# Editing an antibody Fv against a bacterial DUF4911 protein

The target is a bacterial DUF4911 domain-containing protein: MVPTEKTKKFLLNKEGIGFFKAILESYEDVGVFSVLDGKKGLIEVIYPGCFEKDLLAIIDDMGRYALVFKEVDGD

The starting Fv, numbered sequentially along each chain, is: VH: QVQLQQSGTELMRPGASVKISCKAFGYTSDPQEINWMKQRPGQGLDWIGYIFLDFDIKTNNRKFKGKATLTVDRSSSTAYMELSSLTSEDSAVYYCARLALEDLYFDYWGQGTLVTVSA VL: DIVLTQSPTYLAVSLGQRATISCRASESVIKYGNDYLHWYQQKPGQPPKLLIYRASNLASGIPARFSGSGSRTDFTLTINPVETDDVATYYCQQSARDPITFGSGTKLEIK

Backbone model:
């Protein structure tokens, strides 16, 4: 059991932040997120490294709800 | 509504460095992701990387690591790209372009900056 | 990296006829439920101009004789009918995964 936490930053439609928050909160222990700039749609997700695939699958599925994510922490 | 204006043609010697500017005009509430592309004569486009005018966030294509350095002056809404250790392989037209963040295409392009490196 | 392969490299089409340009991606360009494959037109001395975004959506101000189709890895740009103003090079571009990549290009000429 490795308690390594990872972070990823995303831009998404600012109108979708509340919806994504609700979706992520419905999954126990996958991750938490914070809004870094609500006007610009910048968020940060903090998650256990072992749940990365689950997090990314949740994010990919959000396209069905017209949410567009762009990961921006490439450095 | 948005315009991108690039600095002018550069005639350079091998081994020198050059800094190209891309100034953004026009109001927008959306984040401004400025991307850079290289196009050699008669050839396609290579993506160099991006930098935001709004955040301290940037990314370089691995192909251009050590060659291109992206910076921004937020007060003037100007993105810069510096090319170092110039060779004839760096002779190209360089474009800046804004990424439309909802659809992920390039919606506004600068006019291009020709860089010519003498042999 | 996602490699975009266009065919043909050169295309000569009679005025008023149909031109068809293919773009094949080495990996799916679907992300968040959408195909992030776009088409641009480029004339000499000019930056690229967007024609079609997300596979099939006509960009603002682009004539309806341009259309796009396809999904996942196989995409087509169609120009019908071809006009003299269409002499240019056409590129596909994906933004599903970094690094952003462009196709090799298709040069269209009137024969």
């Amino acid at each position: 059991m490795v308690p390594t936490e990872k972070t990823k930053k995303f831009l998404l439609n600012k109108e979708g932040i509340g919806f994504f928050k609700a979706i992520l909160e419905s999954y126990e222990d996958v991750g938490v997120f914070s809004v870094l700039d609500g006007k610009k749609g910048l968020i940060e997700v903090i998650y256990p490294g072992c749940f990365e695939k689950d997090l990314l699958a949740i994010i990919d599925d959000m396209g069905r709800y017209a949410l567009v994510f762009k990961e921006v922490d490439g450095d | 509504q948005v315009q991108l204006q690039q600095s002018g043609t550069e005639l350079m010697r091998p081994g020198a460095s050059v800094k190209i500017s891309c100034k953004a005009f026009g109001y927008t509430s959306d984040p401004q992701e400025i991307n850079w592309m290289k196009q050699r004569p008669g050839q396609g486009l290579d993506w160099i990387g991006y930098i935001f005018l709004d955040f301290d966030i940037k990314t370089n294509n691995r192909k251009f690591k050590g060659k291109a350095t992206l910076t921004v002056d937020r007060s003037s809404s100007t993105a810069y790209m510096e090319l170092s250790s110039l060779t004839s392989e760096d002779s190209a037209v360089y474009y800046c372009a804004r990424l439309a963040l909802e659809d992920l295409y390039f919606d506004y392009w600068g006019q291009g900056t020709l860089v010519t490196v003498s042999a | 990296d996602i490699v975009l392969t266009q065919s043909p490299t050169y295309l000569a089409v009679s005025l008023g006829q149909r031109a068809t340009i293919s773009c094949r991606a080495s990996e799916s360009v679907i992300k968040y439920g959408n195909d992030y494959l776009h088409w641009y037109q480029q004339k000499p001395g000019q930056p690229p101009k967007l024609l079609i975004y997300r596979a099939s959506n006509l960009a603002s101000g682009i004539p309806a004789r341009f259309s796009g189709s396809g999904s996942r890895t196989d995409f087509t740009l169609t120009i019908n009918p071809v006009e003299t103003d269409d002499v240019a090079t056409y590129y596909c571009q994906q933004s599903a995964r970094d690094p952003i990549t462009f196709g090799s290009g298709t040069k269209l000429e009137i024969k």

All complexes here are computed models, and each edit's effect on binding is estimated from them rather than measured.

1. Light-chain Y32->K replaces a CDR-L1 tyrosine that lies against target I59, D60 and F69 and hydrogen-bonds to D60 and the F69 backbone. Predicted affinity is about level with the starting design, which remains the reference. Lysine keeps those hydrogen bonds and touches target G63, while heavy-chain L101 meets target F69, perhaps offsetting the lost ring.

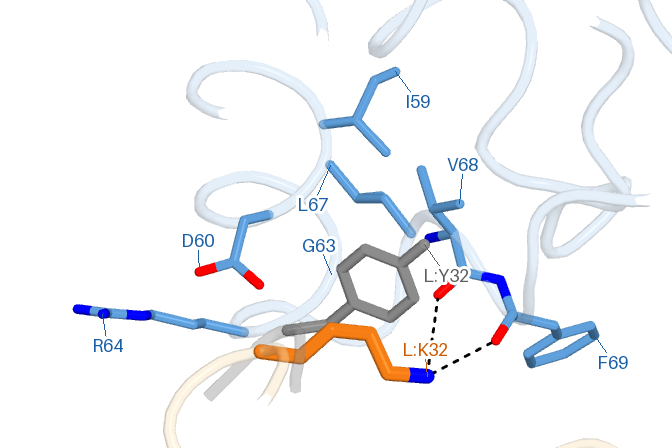
Light-chain Y32->K near target I59, D60, G63 and F69, with the old side chain gray, the new one orange and target residues blue. In every panel, a dashed line is a polar contact in that particular model; the discussion ignores those that don't recur across predictions.

2. Light-chain Y32->Q exchanges the same tyrosine, beside target I59, D60 and F69, for an amide. Predicted affinity rises sharply, and this mutant becomes the reference. Glutamine hydrogen-bonds to the backbones of target I59, L67 and F69, probably because its amide can both donate and accept. Light-chain K31 also bonds to the target F69 backbone, and heavy-chain K65 forms a salt bridge with target D75.

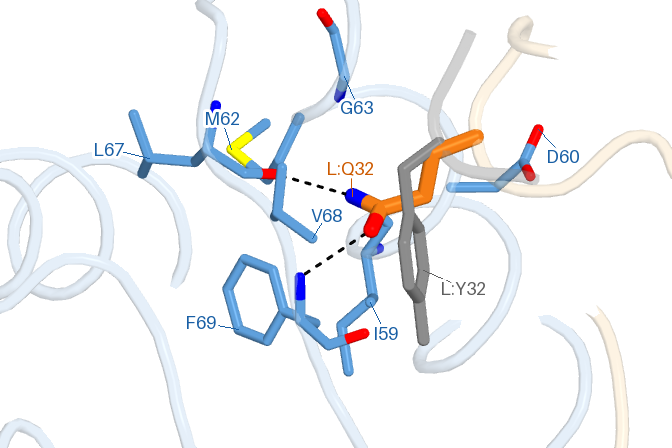
Light-chain Y32->Q near target I59, D60, L67 and F69.

3. In heavy-chain F55->W + light-chain G33->F, the original CDR-H2 phenylalanine touches target L11, D37, K40 and L42, while the glycine has no stable partner. The mutant is a better predicted binder, and both edits carry forward. Tryptophan keeps those neighbours and adds a hydrogen bond to target D37; light-chain F33 covers target D61, G63 and R64 on a helix. Heavy-chain E102 gains a hydrogen bond to target N13, though the bridge to target D75 disappears. Either edit, or both, could explain the gain.

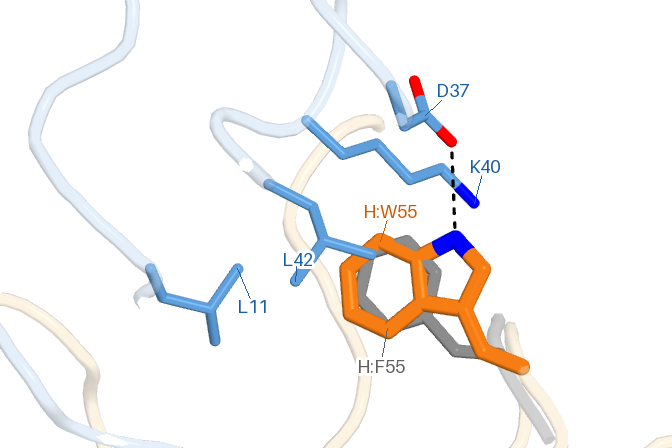
Heavy-chain F55->W among target L11, D37, K40 and L42.

4. Heavy-chain D54->E + light-chain D98->S alters an aspartate salt-bridged to target K40 and another that grazes target K70. Predicted affinity holds steady, and the reference stands. Glutamate preserves the bridge and serine makes no lasting contact, so little seems to be gained or lost.

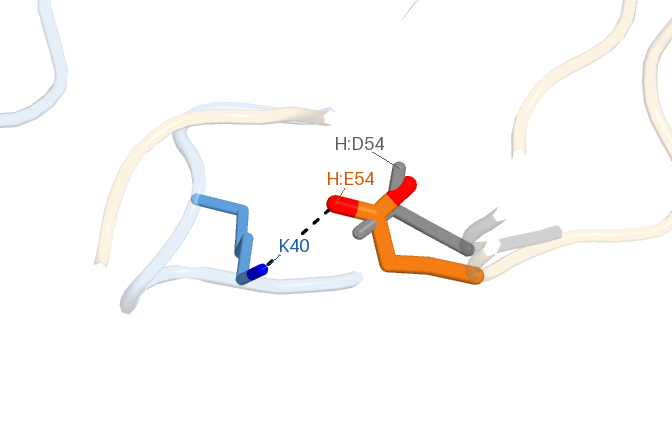
Heavy-chain D54->E beside target K40.

5. Light-chain D98->E lengthens the CDR-L3 acid that only just reaches target K70. The mutant is a comparable predicted binder and is not kept. A salt bridge to K70 does form, but may add little because heavy-chain E33 already pairs with that lysine.

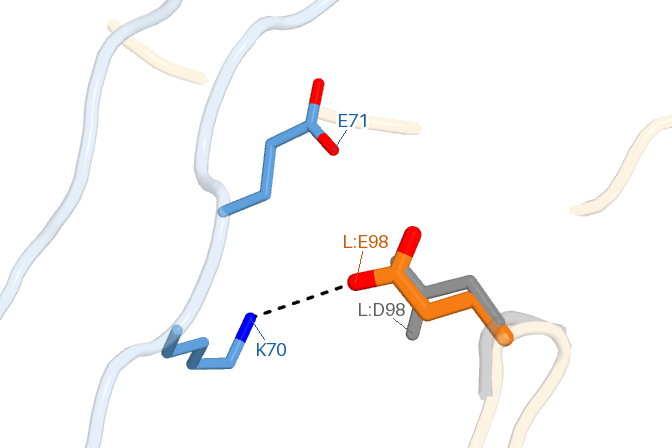
Light-chain D98->E near target K70 and E71.

6. Light-chain K31->R changes a residue hydrogen-bonded to the target F69 backbone. Predicted affinity hardly moves, so lysine stays. Arginine makes the same bond with the same charge, which likely makes the two interchangeable.

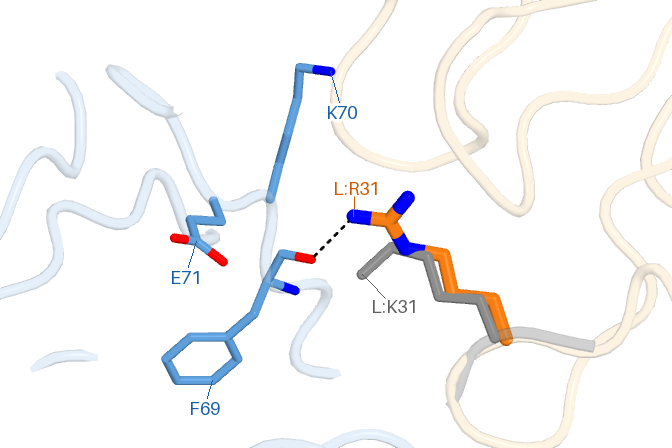
Light-chain K31->R near target F69, K70 and E71.

7. Light-chain Q32->S shortens the residue that links the backbones of target I59, L67 and F69. This is a poorer predicted binder than the reference. Serine bonds only to target D60, apparently lacking the reach to span the site.

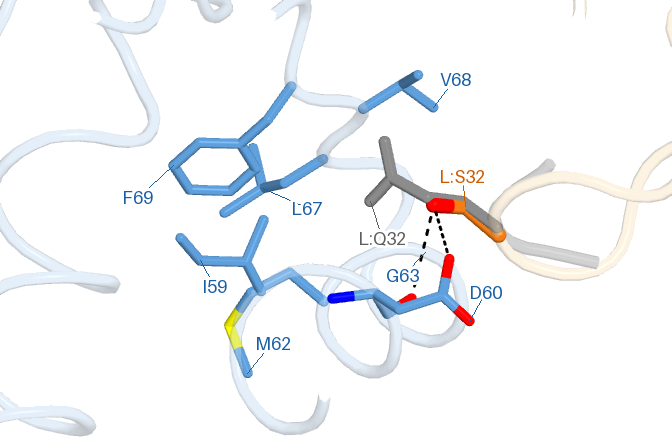
Light-chain Q32->S near target I59, D60, L67 and F69.

8. Light-chain Q32->T puts a branched alcohol in place of the same backbone-binding glutamine. Predicted affinity falls steeply. Threonine merely brushes target D60 and G63, and the hydrogen bonds are gone. Its branch may prevent even the arrangement that serine finds.

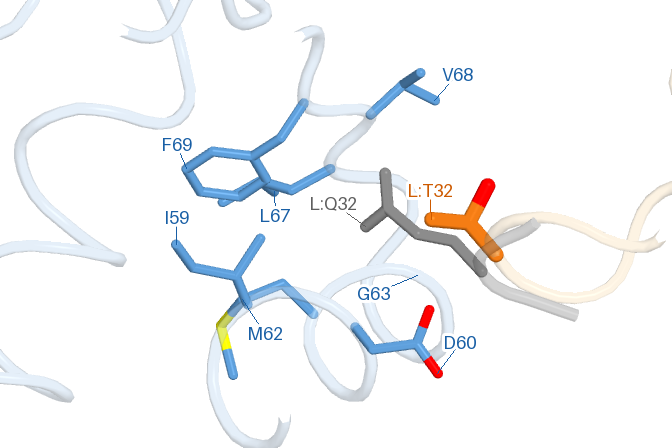
Light-chain Q32->T near target I59, D60, G63 and F69.

9. Heavy-chain Y50->K removes a CDR-H2 tyrosine that hydrogen-bonds to the target D73 backbone. Predicted affinity falls, and tyrosine is retained. Lysine loses that bond and only skims target E71, suggesting that the rigid ring is useful for positioning the hydroxyl.

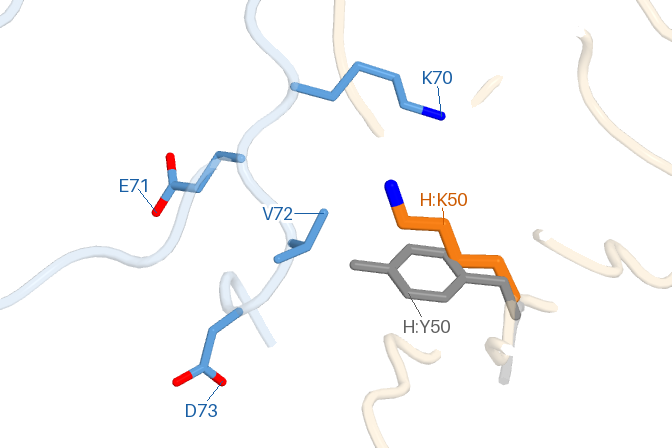
Heavy-chain Y50->K near target E71, V72 and D73.

10. Heavy-chain L101->F enlarges a CDR-H3 residue resting on target L11. The result is a better predicted binder and the new reference. Phenylalanine keeps L11 and extends to target L12 and V68, while heavy-chain E102 also settles against V68. The broader ring probably covers a hydrophobic patch that leucine leaves partly open.

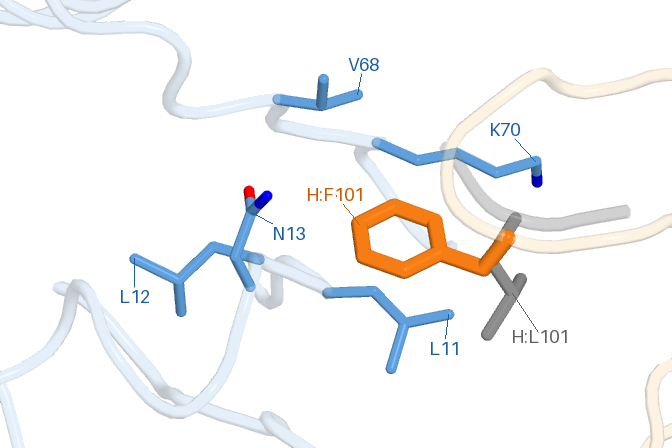
Heavy-chain L101->F near target L11, L12 and V68.

11. Heavy-chain P31->V replaces a CDR-H1 proline touching target L11 and K40. With predicted affinity essentially unchanged, the reference stays. Valine, similarly small and nonpolar, keeps both contacts. Heavy-chain F52 loses target L11 and heavy-chain E102 escapes the like charge of target E15, changes that may be minor or may cancel.

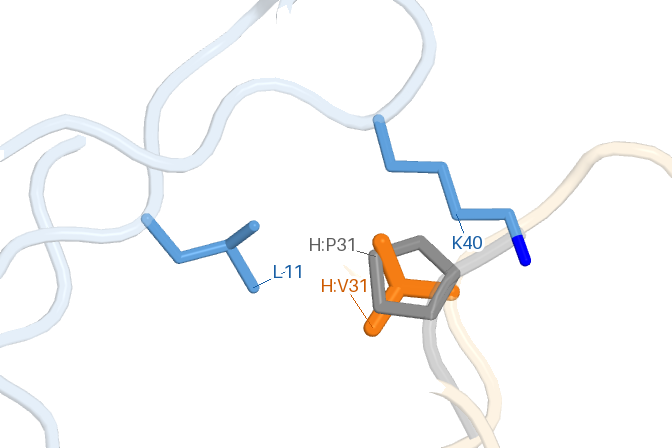
Heavy-chain P31->V beside target L11 and K40.

12. Heavy-chain F101->I swaps the ring spanning target L11, L12 and V68 for a branched aliphatic group. Predicted affinity falls below that of the reference. Isoleucine reaches only L11, as leucine does, supporting the idea that coverage matters here. Heavy-chain E102 and light-chain Q32 also lose target V68, and heavy-chain Y50 loses its bond to target D73.

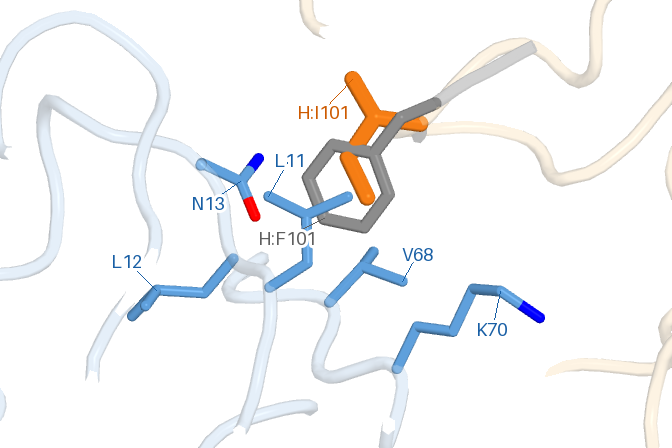
Heavy-chain F101->I near target L11, L12 and V68.

13. Heavy-chain Y50->I + heavy-chain F52->L replaces the tyrosine bonded to target D73 and the phenylalanine lying on target L11 and V72. The mutant is a poorer predicted binder and is set aside. Isoleucine finds no stable partner, and leucine touches target L42 and V72. Despite some new contacts nearby, heavy-chain E33 loses its bridge to target K70, and heavy-chain P31 and W55 leave target L11. The rings may help seat their neighbours, but the edits' separate effects are unresolved.

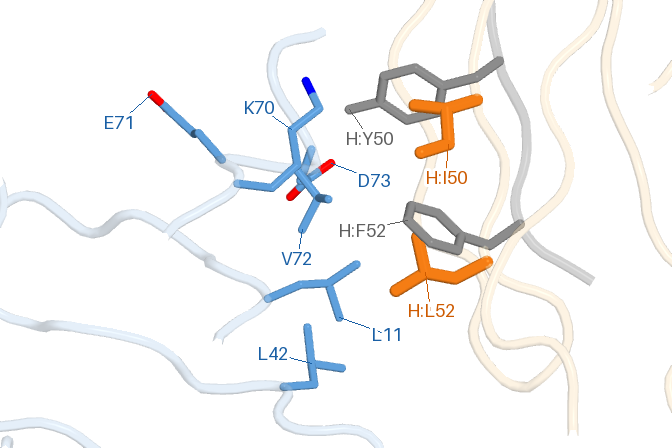
Heavy-chain Y50->I + heavy-chain F52->L near target L11, L42, V72 and D73.

14. Heavy-chain I57->L reshapes a side chain touching target L42, V72 and D73. Predicted affinity is much the same, so isoleucine remains. Leucine trades V72 for target K9, apparently an even exchange.

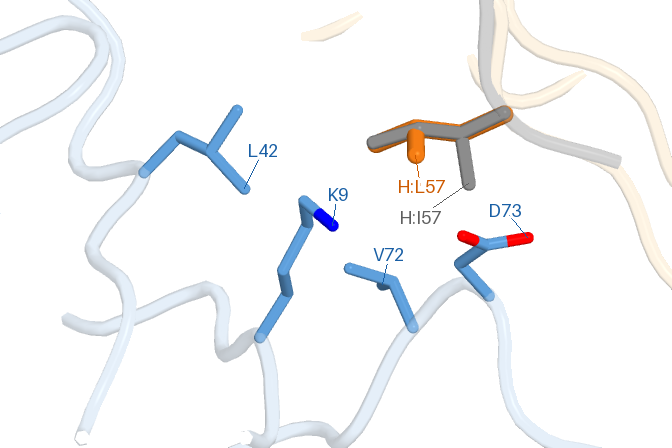
Heavy-chain I57->L among target K9, L42, V72 and D73.

15. Heavy-chain T59->I edits a residue in glancing contact with target D73 and D75. It yields a similar predicted binder and is not adopted. Isoleucine leans on D73, but a hydrophobic group probably gains little against an acidic one.

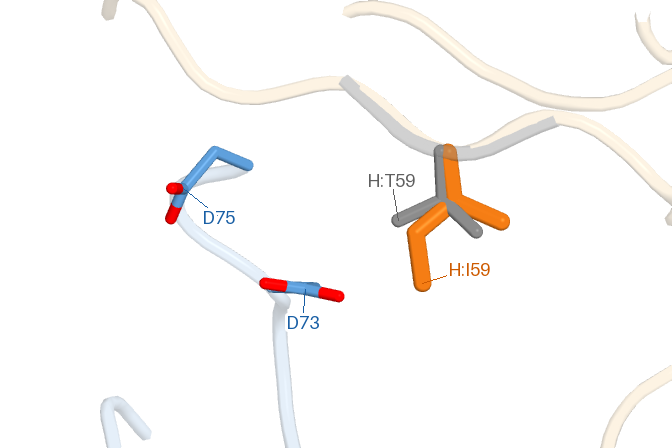
Heavy-chain T59->I beside target D73 and D75.

16. Heavy-chain F52->Y adds a hydroxyl to the ring touching target L11 and V72. No clear shift in predicted affinity follows, and the reference holds. Tyrosine retains only V72, suggesting that this position's contact with L11 is dispensable.

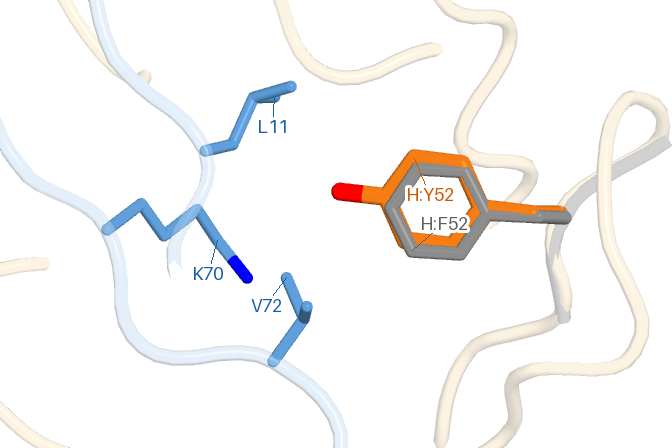
Heavy-chain F52->Y near target L11, K70 and V72.

17. Heavy-chain F52->V + light-chain Q32->V replaces both the ring on target L11 and V72 and the amide bonded to target I59, L67 and F69. This is a far poorer predicted binder than the reference. Its modelled placement is too uncertain to assign contacts. Valine cannot make glutamine's side-chain hydrogen bonds, a plausible cause, although losing the ring may also contribute.

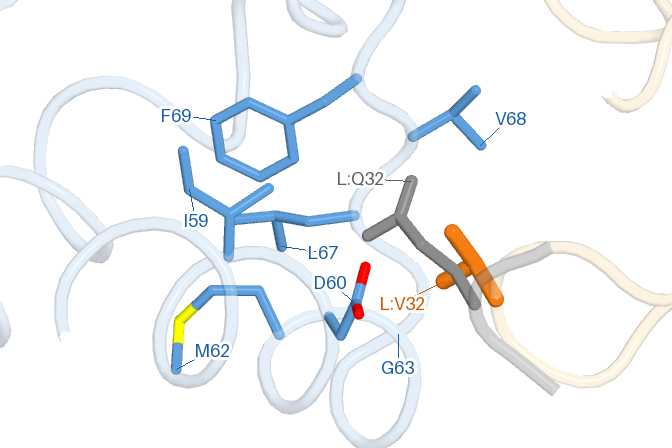
Light-chain Q32->V with target I59, D60, L67 and F69.

18. Light-chain Q32->Y restores the starting residue where glutamine bonds to the target I59, L67 and F69 backbones. Predicted affinity falls, so glutamine stays. Tyrosine lies against target I59, D60, V68 and F69 but bonds only to the F69 backbone. Light-chain K31 and heavy-chain E102 also lose hydrogen bonds. Ring packing seems a poor substitute for this polar network.

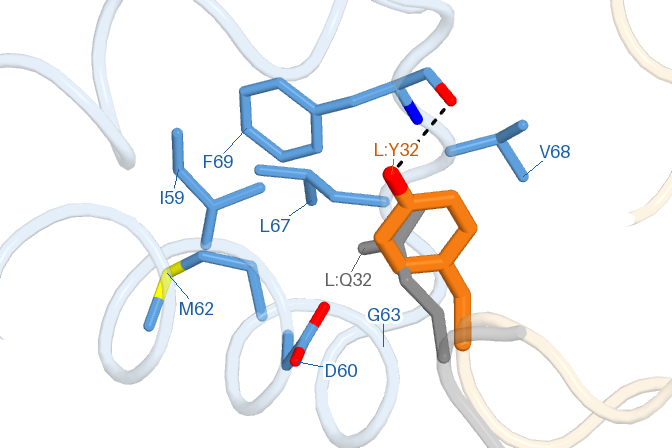
Light-chain Q32->Y near target I59, D60, V68 and F69.

The best design is mutant 10, a far better predicted binder than the start, with a confidently modelled interface. It carries heavy-chain F55->W + heavy-chain L101->F + light-chain Y32->Q + light-chain G33->F.

Its sequence is: VH: QVQLQQSGTELMRPGASVKISCKAFGYTSDPQEINWMKQRPGQGLDWIGYIFLDWDIKTNNRKFKGKATLTVDRSSSTAYMELSSLTSEDSAVYYCARLAFEDLYFDYWGQGTLVTVSA VL: DIVLTQSPTYLAVSLGQRATISCRASESVIKQFNDYLHWYQQKPGQPPKLLIYRASNLASGIPARFSGSGSRTDFTLTINPVETDDVATYYCQQSARDPITFGSGTKLEIK

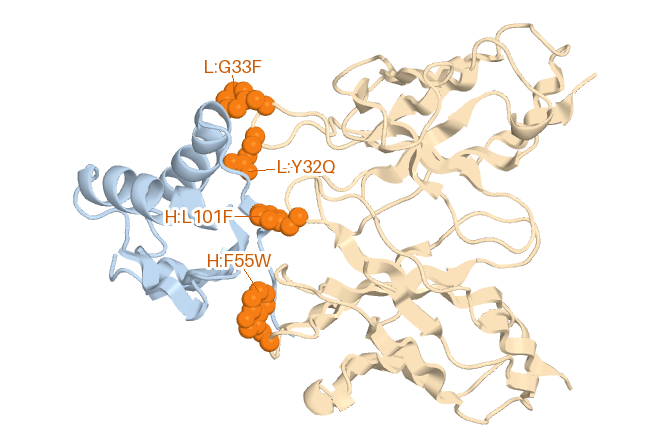
The whole final complex, with the target pale blue, the binder pale orange and side chains that differ from the start as orange spheres.

Against this target, the predictions most strongly favor glutamine at light-chain 32, where an amide can reach the backbones of target I59, L67 and F69. Serine, tyrosine and especially threonine lower predicted affinity, and lysine only matches tyrosine. At heavy-chain 101 they favor phenylalanine, broad enough to cover target L11, L12 and V68, over leucine or isoleucine. Heavy-chain W55, beside target D37, and light-chain F33, on the target helix, are favored as a pair.

The models also favor keeping heavy-chain Y50 for its bond to the target D73 backbone. Heavy-chain 52 accepts phenylalanine or tyrosine; aliphatic residues there appear only in poorer predicted binders, though always alongside another edit. Heavy-chain acids at 33 and 54 pair with target K70 and K40, and a further bridge to K70 brings no predicted gain. Conservative swaps at heavy-chain 31, 54 and 57 or light-chain 31 are tolerated but add little. The edits to avoid, by these predictions, are those that give up hydrogen bonds to the target's backbone or uncover its hydrophobic patch.